Client: Which surface of the target, an N-acetyltransferase, does this minibinder cover?

Target: MINIDIERPQDIPLVQQAIIEAFGSAEEALLVNKLREDAAWIPTLSLVARDKQGTIVGHAVCTRASVGLHPAVTLAPVSVHPAYQGVGIGSALVIAIIEAARDAGEKLMTVLGHPDYYPRFGFQPASAYGVICQLNDGPDAAKMIMSLDNSAIPGGNMGFCKPMTESIQAWQPDHA

Starting binder: GYMLLTRTRKGGRVRVTVEYLDDAEAERAMAEVRARADRSAKARRLVERYSRAMGLTAVAAALEETPDEEVMRIVFDRDQ

Co-folded model of the target and the binder:
């Protein structure tokens, strides 16, 4: 059994360690720490997964974003501890944060991520709706959006807070 | 394999639990969730949303509301 709850201040050091272990580097944890200090931080959209022993096994976060002039949230790093990967915790976190965003009254969620993974939750290529992200040269299929309330998806540029913008601009595709 | 996500909102508090299901538990959970979805217009709208939005990830979904709480149940395939 897994519990998913809003991150608490006392969870921050262990969440930071879980993010580092999930990604194999400090970069994503440093991004999340910058996001906590940004005005785009939404405390109710930082979620922690715990096993029945109370061990933190995953984390997901959304921050304030936009599509043109329309408010949105963007899904930032989703982290699952390597020992718990491949058993559905990542999918549970994504479902939970989508529902938390719906409960908060959000209408749009964007994600920049693996095109083989996020469509299973209802994300679709943003370009199909005239929604554009030109902050990096990543593939079109990796730039995705979903409506949280089944309203029409408006066209426009994806907007992000400064730490997210810098992270997206620094992203480098594999050339292998 | 399958998982059951249960999201309960009571007052301002939200609790989310996720359970691993064996095949027999998954069949019972899907049947129960689908039966609950058939009992209300709100549950039917949730099922329609999740079936389209989740694609092959969510295999059953229901939402139940009482004056005191809201309970959402989602059965999904963790291997999709």
């Amino acid at each position: 059994m897994i519990n998913i709850d809003i991150e608490r201040p006392q969870d921050i050091p262990l969440v930071q360690q879980a993010i580092i272990e999930a990604f194999g580097s400090a970069e994503e944890a440093l991004l999340v720490n910058k996001l906590r200090e940004d005005a785009a931080w939404i405390p109710t959209l930082s979620l922690v997964a715990r096993d029945k022993q109370g061990t933190i096994v995953g984390h997901a976060v959304c921050t304030r974003a936009s599509v043109g002039l329309h408010p949105a949230v963007t899904l930032a790093p989703v982290s699952v501890h390597p020992a718990y990967q491949g058993v559905g915790i990542g999918s549970a976190l994504v479902i939970a944060i989508i529902e938390a965003a719906r409960d908060a009254g959000e209408k749009l969620m964007t994600v920049l991520g693996h095109p083989d993974y996020y469509p299973r939750f209802g994300f679709q290529p943003a370009s199909a709706y005239g929604v554009i992200c030109q902050l990096n040269d990543g593939p079109d299929a990796a730039k995705m959006i979903m409506s949280l309330d089944n309203s029409a998806i408006p066209g426009g540029n994806m907007g992000f807070c400064k730490p997210m913008t810098e992270s997206i601009q620094a992203w480098q595709p594999d050339h292998a | 394999g399958y998982m059951l996500l249960t999201r309960t909102r009571k007052g301002g508090r939200v609790r989310v639990t996720v359970e691993y299901l064996d095949d027999a538990e998954a069949e019972r959970a899907m049947a129960e969730v689908r039966a609950r979805a058939d009992r209300s217009a709100k549950a039917r709208r949730l099922v329609e949303r999740y079936s389209r939005a989740m694609g092959l990830t969510a295999v059953a979904a229901a939402l139940e509301e009482t004056p005191d709480e809201e309970v959402m149940r989602i059965v999904f395939d963790r291997d999709q």

Consultant: It pairs a strand with the target's N-terminal strand and covers the neighboring helical surface, which is partly hydrophobic and partly acidic. All structures and binding outcomes here are computed, not measured.

Client: Is L5V/A53F predicted to improve on the starting sequence?

Consultant: No, it is a large step backward. Binder Leu5, on strand 1, rests against target Ala92 and Ile95, while Ala53, on binder helix 2, grazes target Pro119 through Gly122. The variant has no reliable placement. Valine may reach too little, or phenylalanine may crowd the surface.

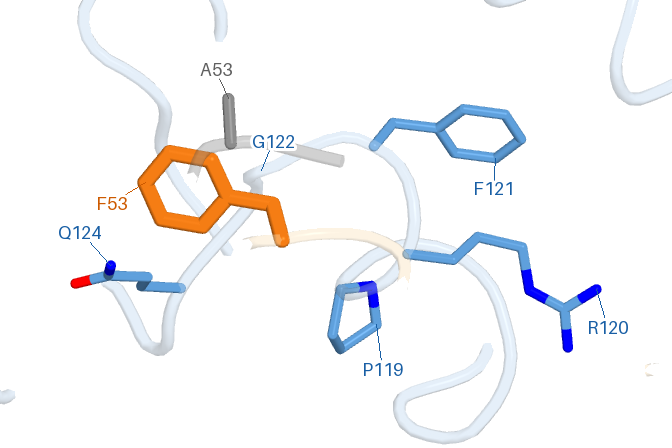
A53F beside target Pro119, Arg120, Phe121 and Gly122, with the old side chain gray, the new orange and target residues blue. Here and below, any dashes link polar atoms that lie close in one sampled model; the text counts only contacts that most of the models share.

Client: If we make R52Q/E70R/R78Q, do we lose affinity?

Consultant: No, predicted affinity rises, and this becomes the parent sequence. Replacing binder Glu70 removes a negative charge near target Asp103. Binder Gln52 settles against target Arg120, while Gln78 only brushes the target's Val87. The binder shifts, losing its Met3 and Leu5 contacts but forming salt bridges from Arg7 and Arg13 to target Glu99 and Asp5, respectively. Better charge matching may help, though no mutation is isolated.

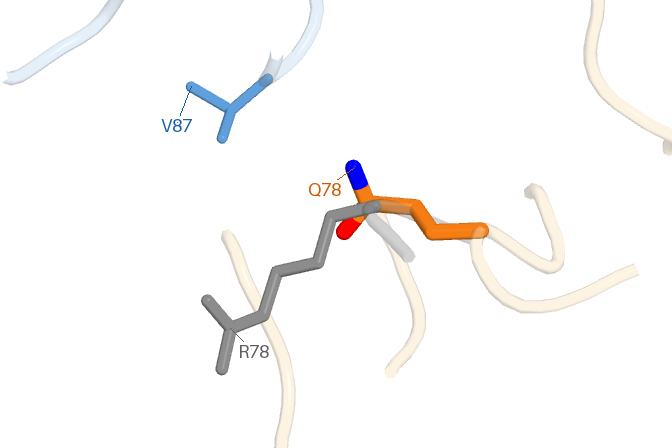
R78Q near target Val87, with the old binder laid onto the new pose.

Client: What's the binding verdict on R7N/V16K/Y50F?

Consultant: Unfavorable: much weaker predicted binding, with no dependable pose. Binder Arg7 and Tyr50 both make polar contacts with target Glu99, and the mutations remove the charge and hydroxyl involved. Binder Val16 nestles against target Ile4 and Ala96, a hydrophobic spot that probably suits lysine poorly.

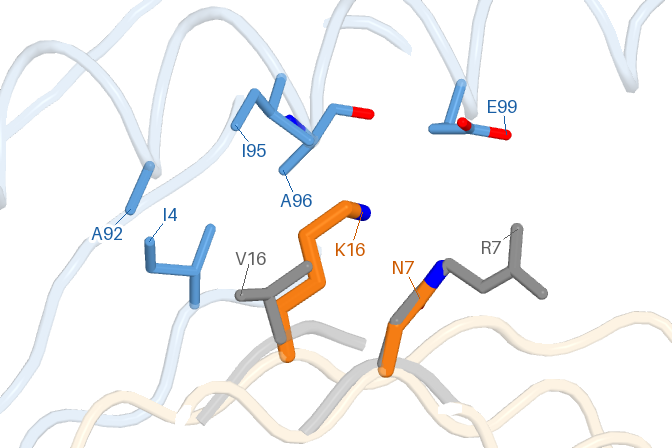
V16K and R7N laid onto the parent's pose, near target Ile4, Ala96 and Glu99.

Client: Does Y20E/R49K weaken or strengthen binding?

Consultant: It greatly weakens predicted binding. Tyr20, on binder strand 2, lies against target Val87 and hydrogen-bonds to its backbone, whereas glutamate hardly reaches it. Binder Lys49 keeps the same like-charge pairing with target Arg102, so the missing tyrosine is the likelier cause.

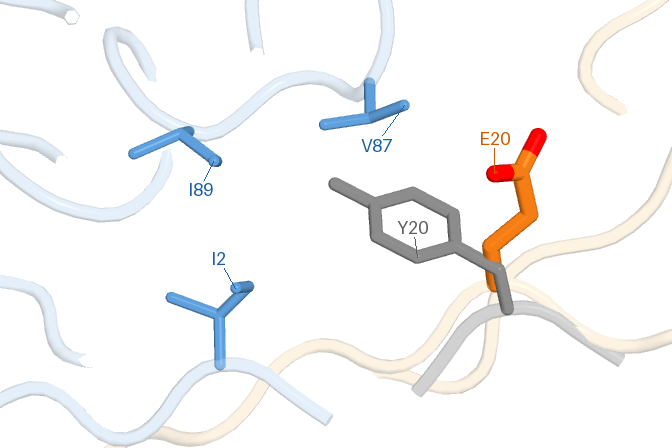
Y20E near target Ile2, Val87 and Ile89.

Client: Is V18W/Q52E/A53L expected to beat the parent sequence?

Consultant: No, it falls far behind and cannot be placed reliably. Binder Val18 pairs its backbone with target Ile2 and touches target Ile89, while binder Ala53 fits against target Ile95 and Phe121. Larger residues may overfill both sites, even if binder Glu52 could suit target Arg120.

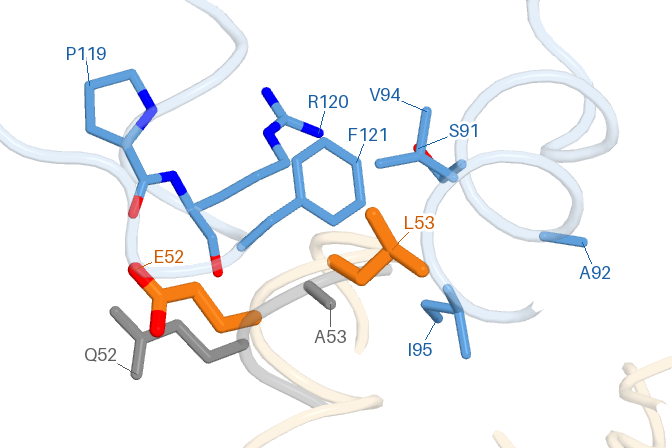
A53L and Q52E laid onto the parent's pose, near target Ile95, Arg120 and Phe121.

Client: Do we lose affinity with Y20L/Q52R?

Consultant: Yes, predicted affinity falls. Binder Leu20 keeps neither of tyrosine's contacts with target Val87, while binder residue 52 still leans on target Arg120. Hydrophobicity alone seems insufficient to replace that tyrosine.

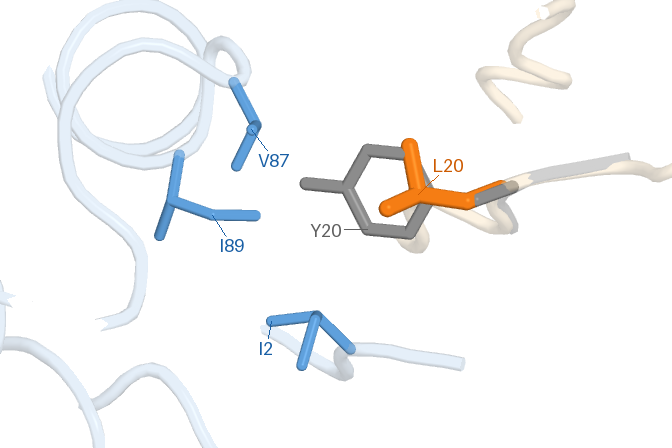
Y20L near target Ile2, Val87 and Ile89.

Client: What's the verdict on G12Y/E19D?

Consultant: Unfavorable: weaker modelled binding. Binder loop residue 12 still skims target Asp103, and binder residue 19 still meets target Met1, so the local contacts explain little. Elsewhere, binder Arg15 loses its salt bridge to target Asp5, which may contribute.

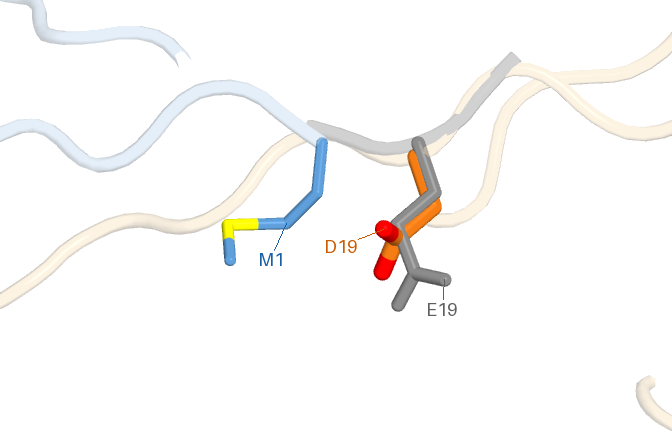
E19D beside target Met1.

Client: Does R9H/A53L strengthen binding or weaken it?

Consultant: It sharply weakens predicted binding, leaving no trustworthy pose. Histidine, shorter and mostly neutral, is unlikely to preserve the salt bridge from binder Arg9 to target Asp103. Leucine again adds bulk against target Ile95 and Phe121. Either could be responsible.

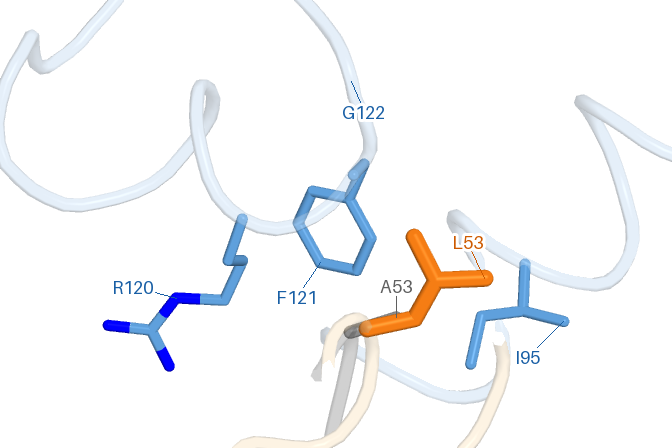
A53L near target Ile95, Arg120 and Phe121.

Client: Is V14F/V18S a predicted improvement?

Consultant: No, a major setback, with no convincing placement. These valines on binder strand 2 contact target Glu99 and Ile89, respectively. Phenylalanine may be too bulky, while serine gives up hydrophobic surface and favors strands less.

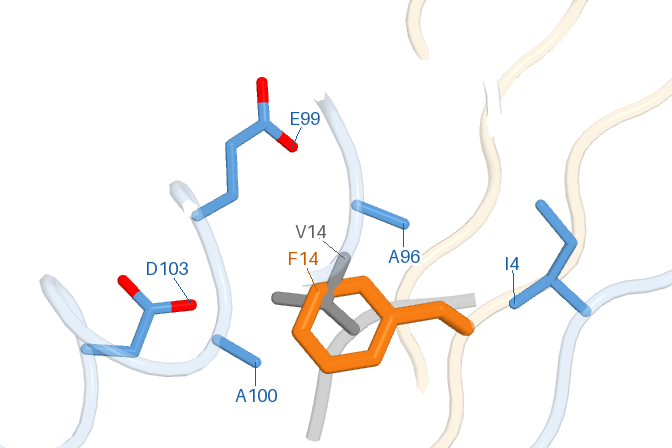
V14F near target Glu99, Ala100 and Asp103.

Client: If we make R7V/Q52R, does affinity drop?

Consultant: No, predicted affinity rises greatly, and this becomes the parent sequence. Binder Val7 just grazes target Ile95 and gives up arginine's salt bridge to target Glu99. Binder Arg9 now bridges both Glu99 and Asp103 on the target, and binder Val14 gains contact with target Ala100. Binder Arg52, like glutamine, rests on target Arg120. Perhaps valine leaves Arg9 more room, but neither mutation can take sole credit.

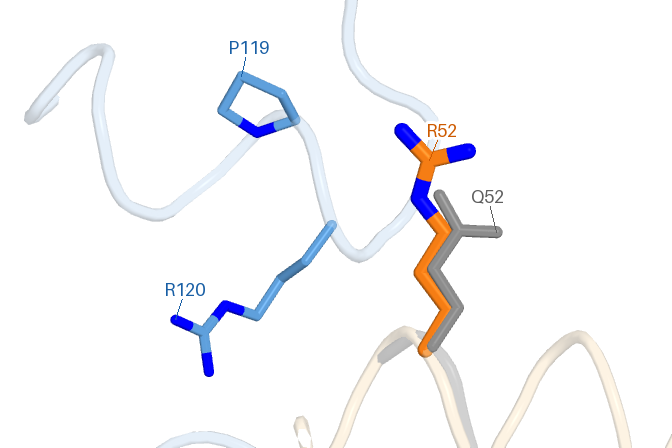
Q52R beside target Pro119 and Arg120.

Client: What's the binding verdict on D38S/F76L?

Consultant: Indifferent: no real predicted change, so the parent sequence stays. Neither binder position, 38 in a loop or 76 on strand 4, holds a consistent target contact before or after.

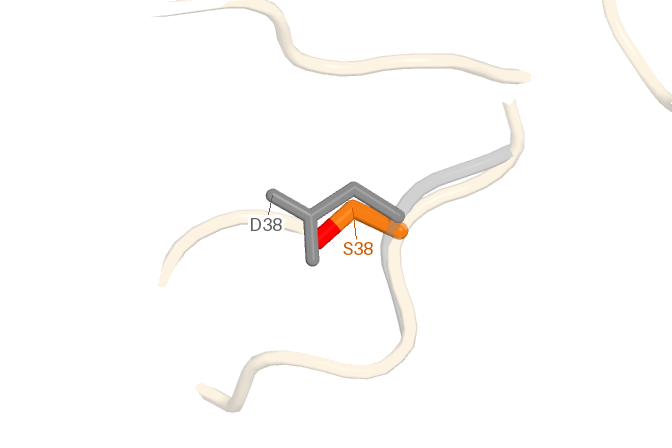
D38S, with no target residue close enough to draw.

Client: Does R13M/V14N/A53G weaken or strengthen binding?

Consultant: It greatly weakens computed binding. Binder Met13 loses arginine's salt bridge to target Asp5 and contact with target Ile6. Binder Asn14 trades packing against target Glu99 and Ala100 for a hydrogen bond to target Asp103. Binder Gly53 loses alanine's backbone hydrogen bond to target Ser91 and its fit against target Ile95 and Phe121. Any of these losses could matter.

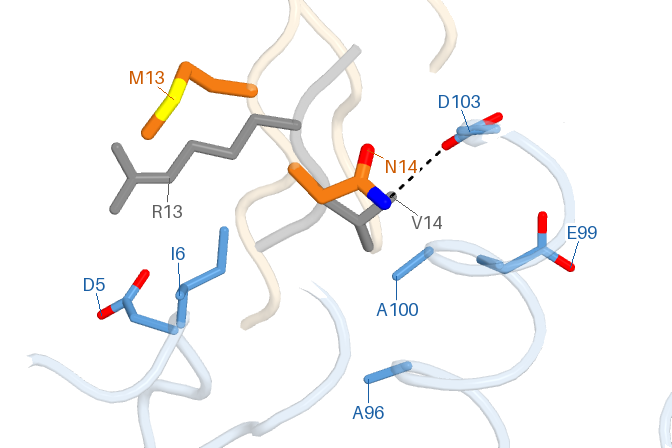
V14N and R13M near target Asp5, Ile6, Glu99 and Asp103.

Client: Is R9E/Y50D/A53L expected to improve on the parent sequence?

Consultant: No, it is a long step backward. Binder Glu9 puts negative charge beside target Asp103, where arginine forms a salt bridge. Binder Asp50 loses tyrosine's hold on target Ile95 and Glu99, and binder Leu53 only brushes target Arg120 and Phe121. This acidic patch probably repels the added carboxylates.

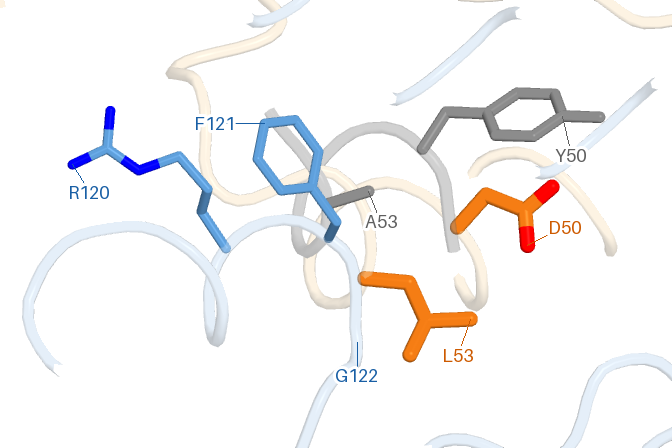
A53L and Y50D with target Arg120, Phe121 and Gly122, the old binder laid onto the new pose.

Client: Does D38S/A53G/R70E cost us affinity?

Consultant: Yes, predicted affinity falls steeply. Binder positions 38 and 70 make no lasting target contact either way, while Gly53 again loses alanine's contacts with target Ser91, Ile95 and Phe121. Glycine, lacking the methyl and tending to loosen helices, is the main suspect, though the charge reversal may contribute.

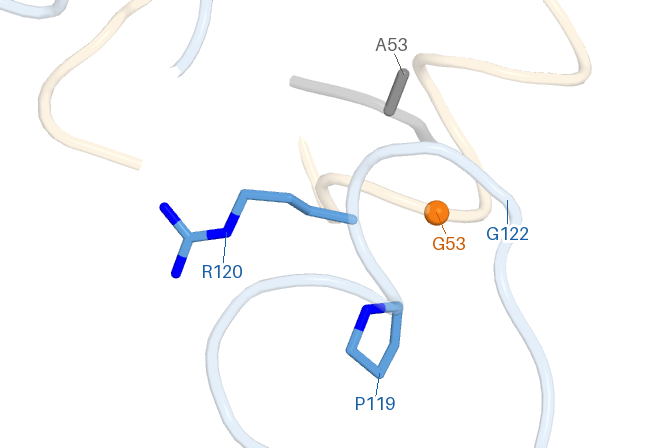
A53G near target Pro119, Arg120 and Gly122, with the old binder laid onto the new pose.

Client: What's the verdict on M3L/T17S/D38S?

Consultant: Indifferent: predicted binding holds, and the parent sequence stays. Binder residue 3 only skims target Val87 either way, and binder residue 38 remains uninvolved. Binder Ser17 touches target Asn3 more lightly than threonine does, apparently at little cost.

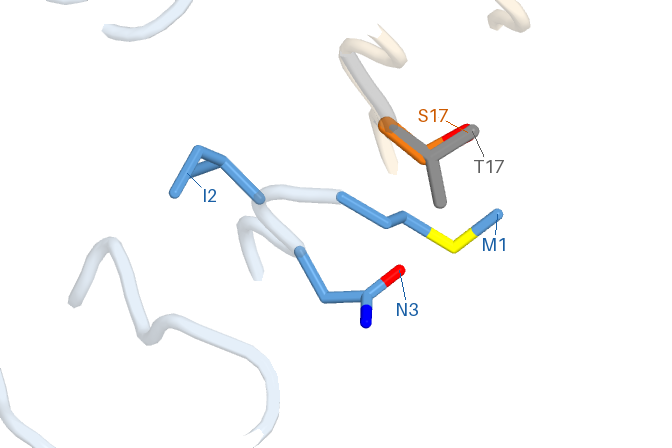
T17S beside target Met1, Ile2 and Asn3.

Client: Which design comes out best overall?

Consultant: The one carrying R7V/E70R/R78Q, predicted to bind far better than the start: GYMLLTVTRKGGRVRVTVEYLDDAEAERAMAEVRARADRSAKARRLVERYSRAMGLTAVAAALEETPDERVMRIVFDQDQ

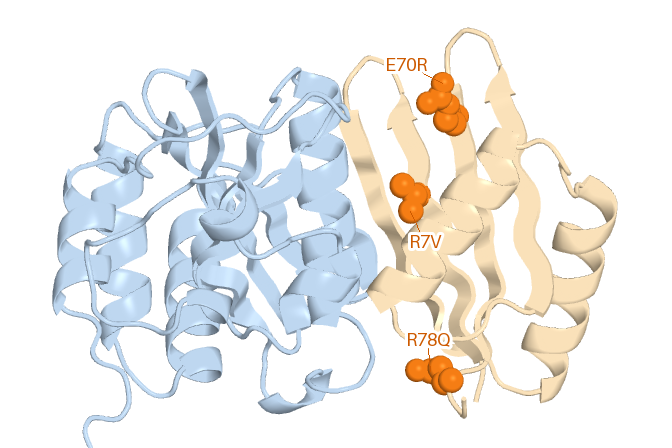
The whole complex, target pale blue and binder pale orange, with side chains that differ from the start as orange spheres.

Client: So what does this target want from a binder?

Consultant: The predictions favor a binder strand paired with target Ile2 and Ile4, with compact valines at 14, 16 and 18, and Tyr20 reaching target Val87. They favor positive charge facing the target's acids: binder Arg9 at Glu99 and Asp103, and binder Arg13 and Arg15 at Asp5. On binder helix 2, they favor Tyr50 against target Ile95 and Glu99, and a small Ala53 against target Ile95 and Phe121.

On the binder, they argue against acids at 9, 20 or 50, bulky or polar replacements for those strand valines, and either glycine or large residues at 53. Because the mutations come in groups, each single-position preference remains an inference.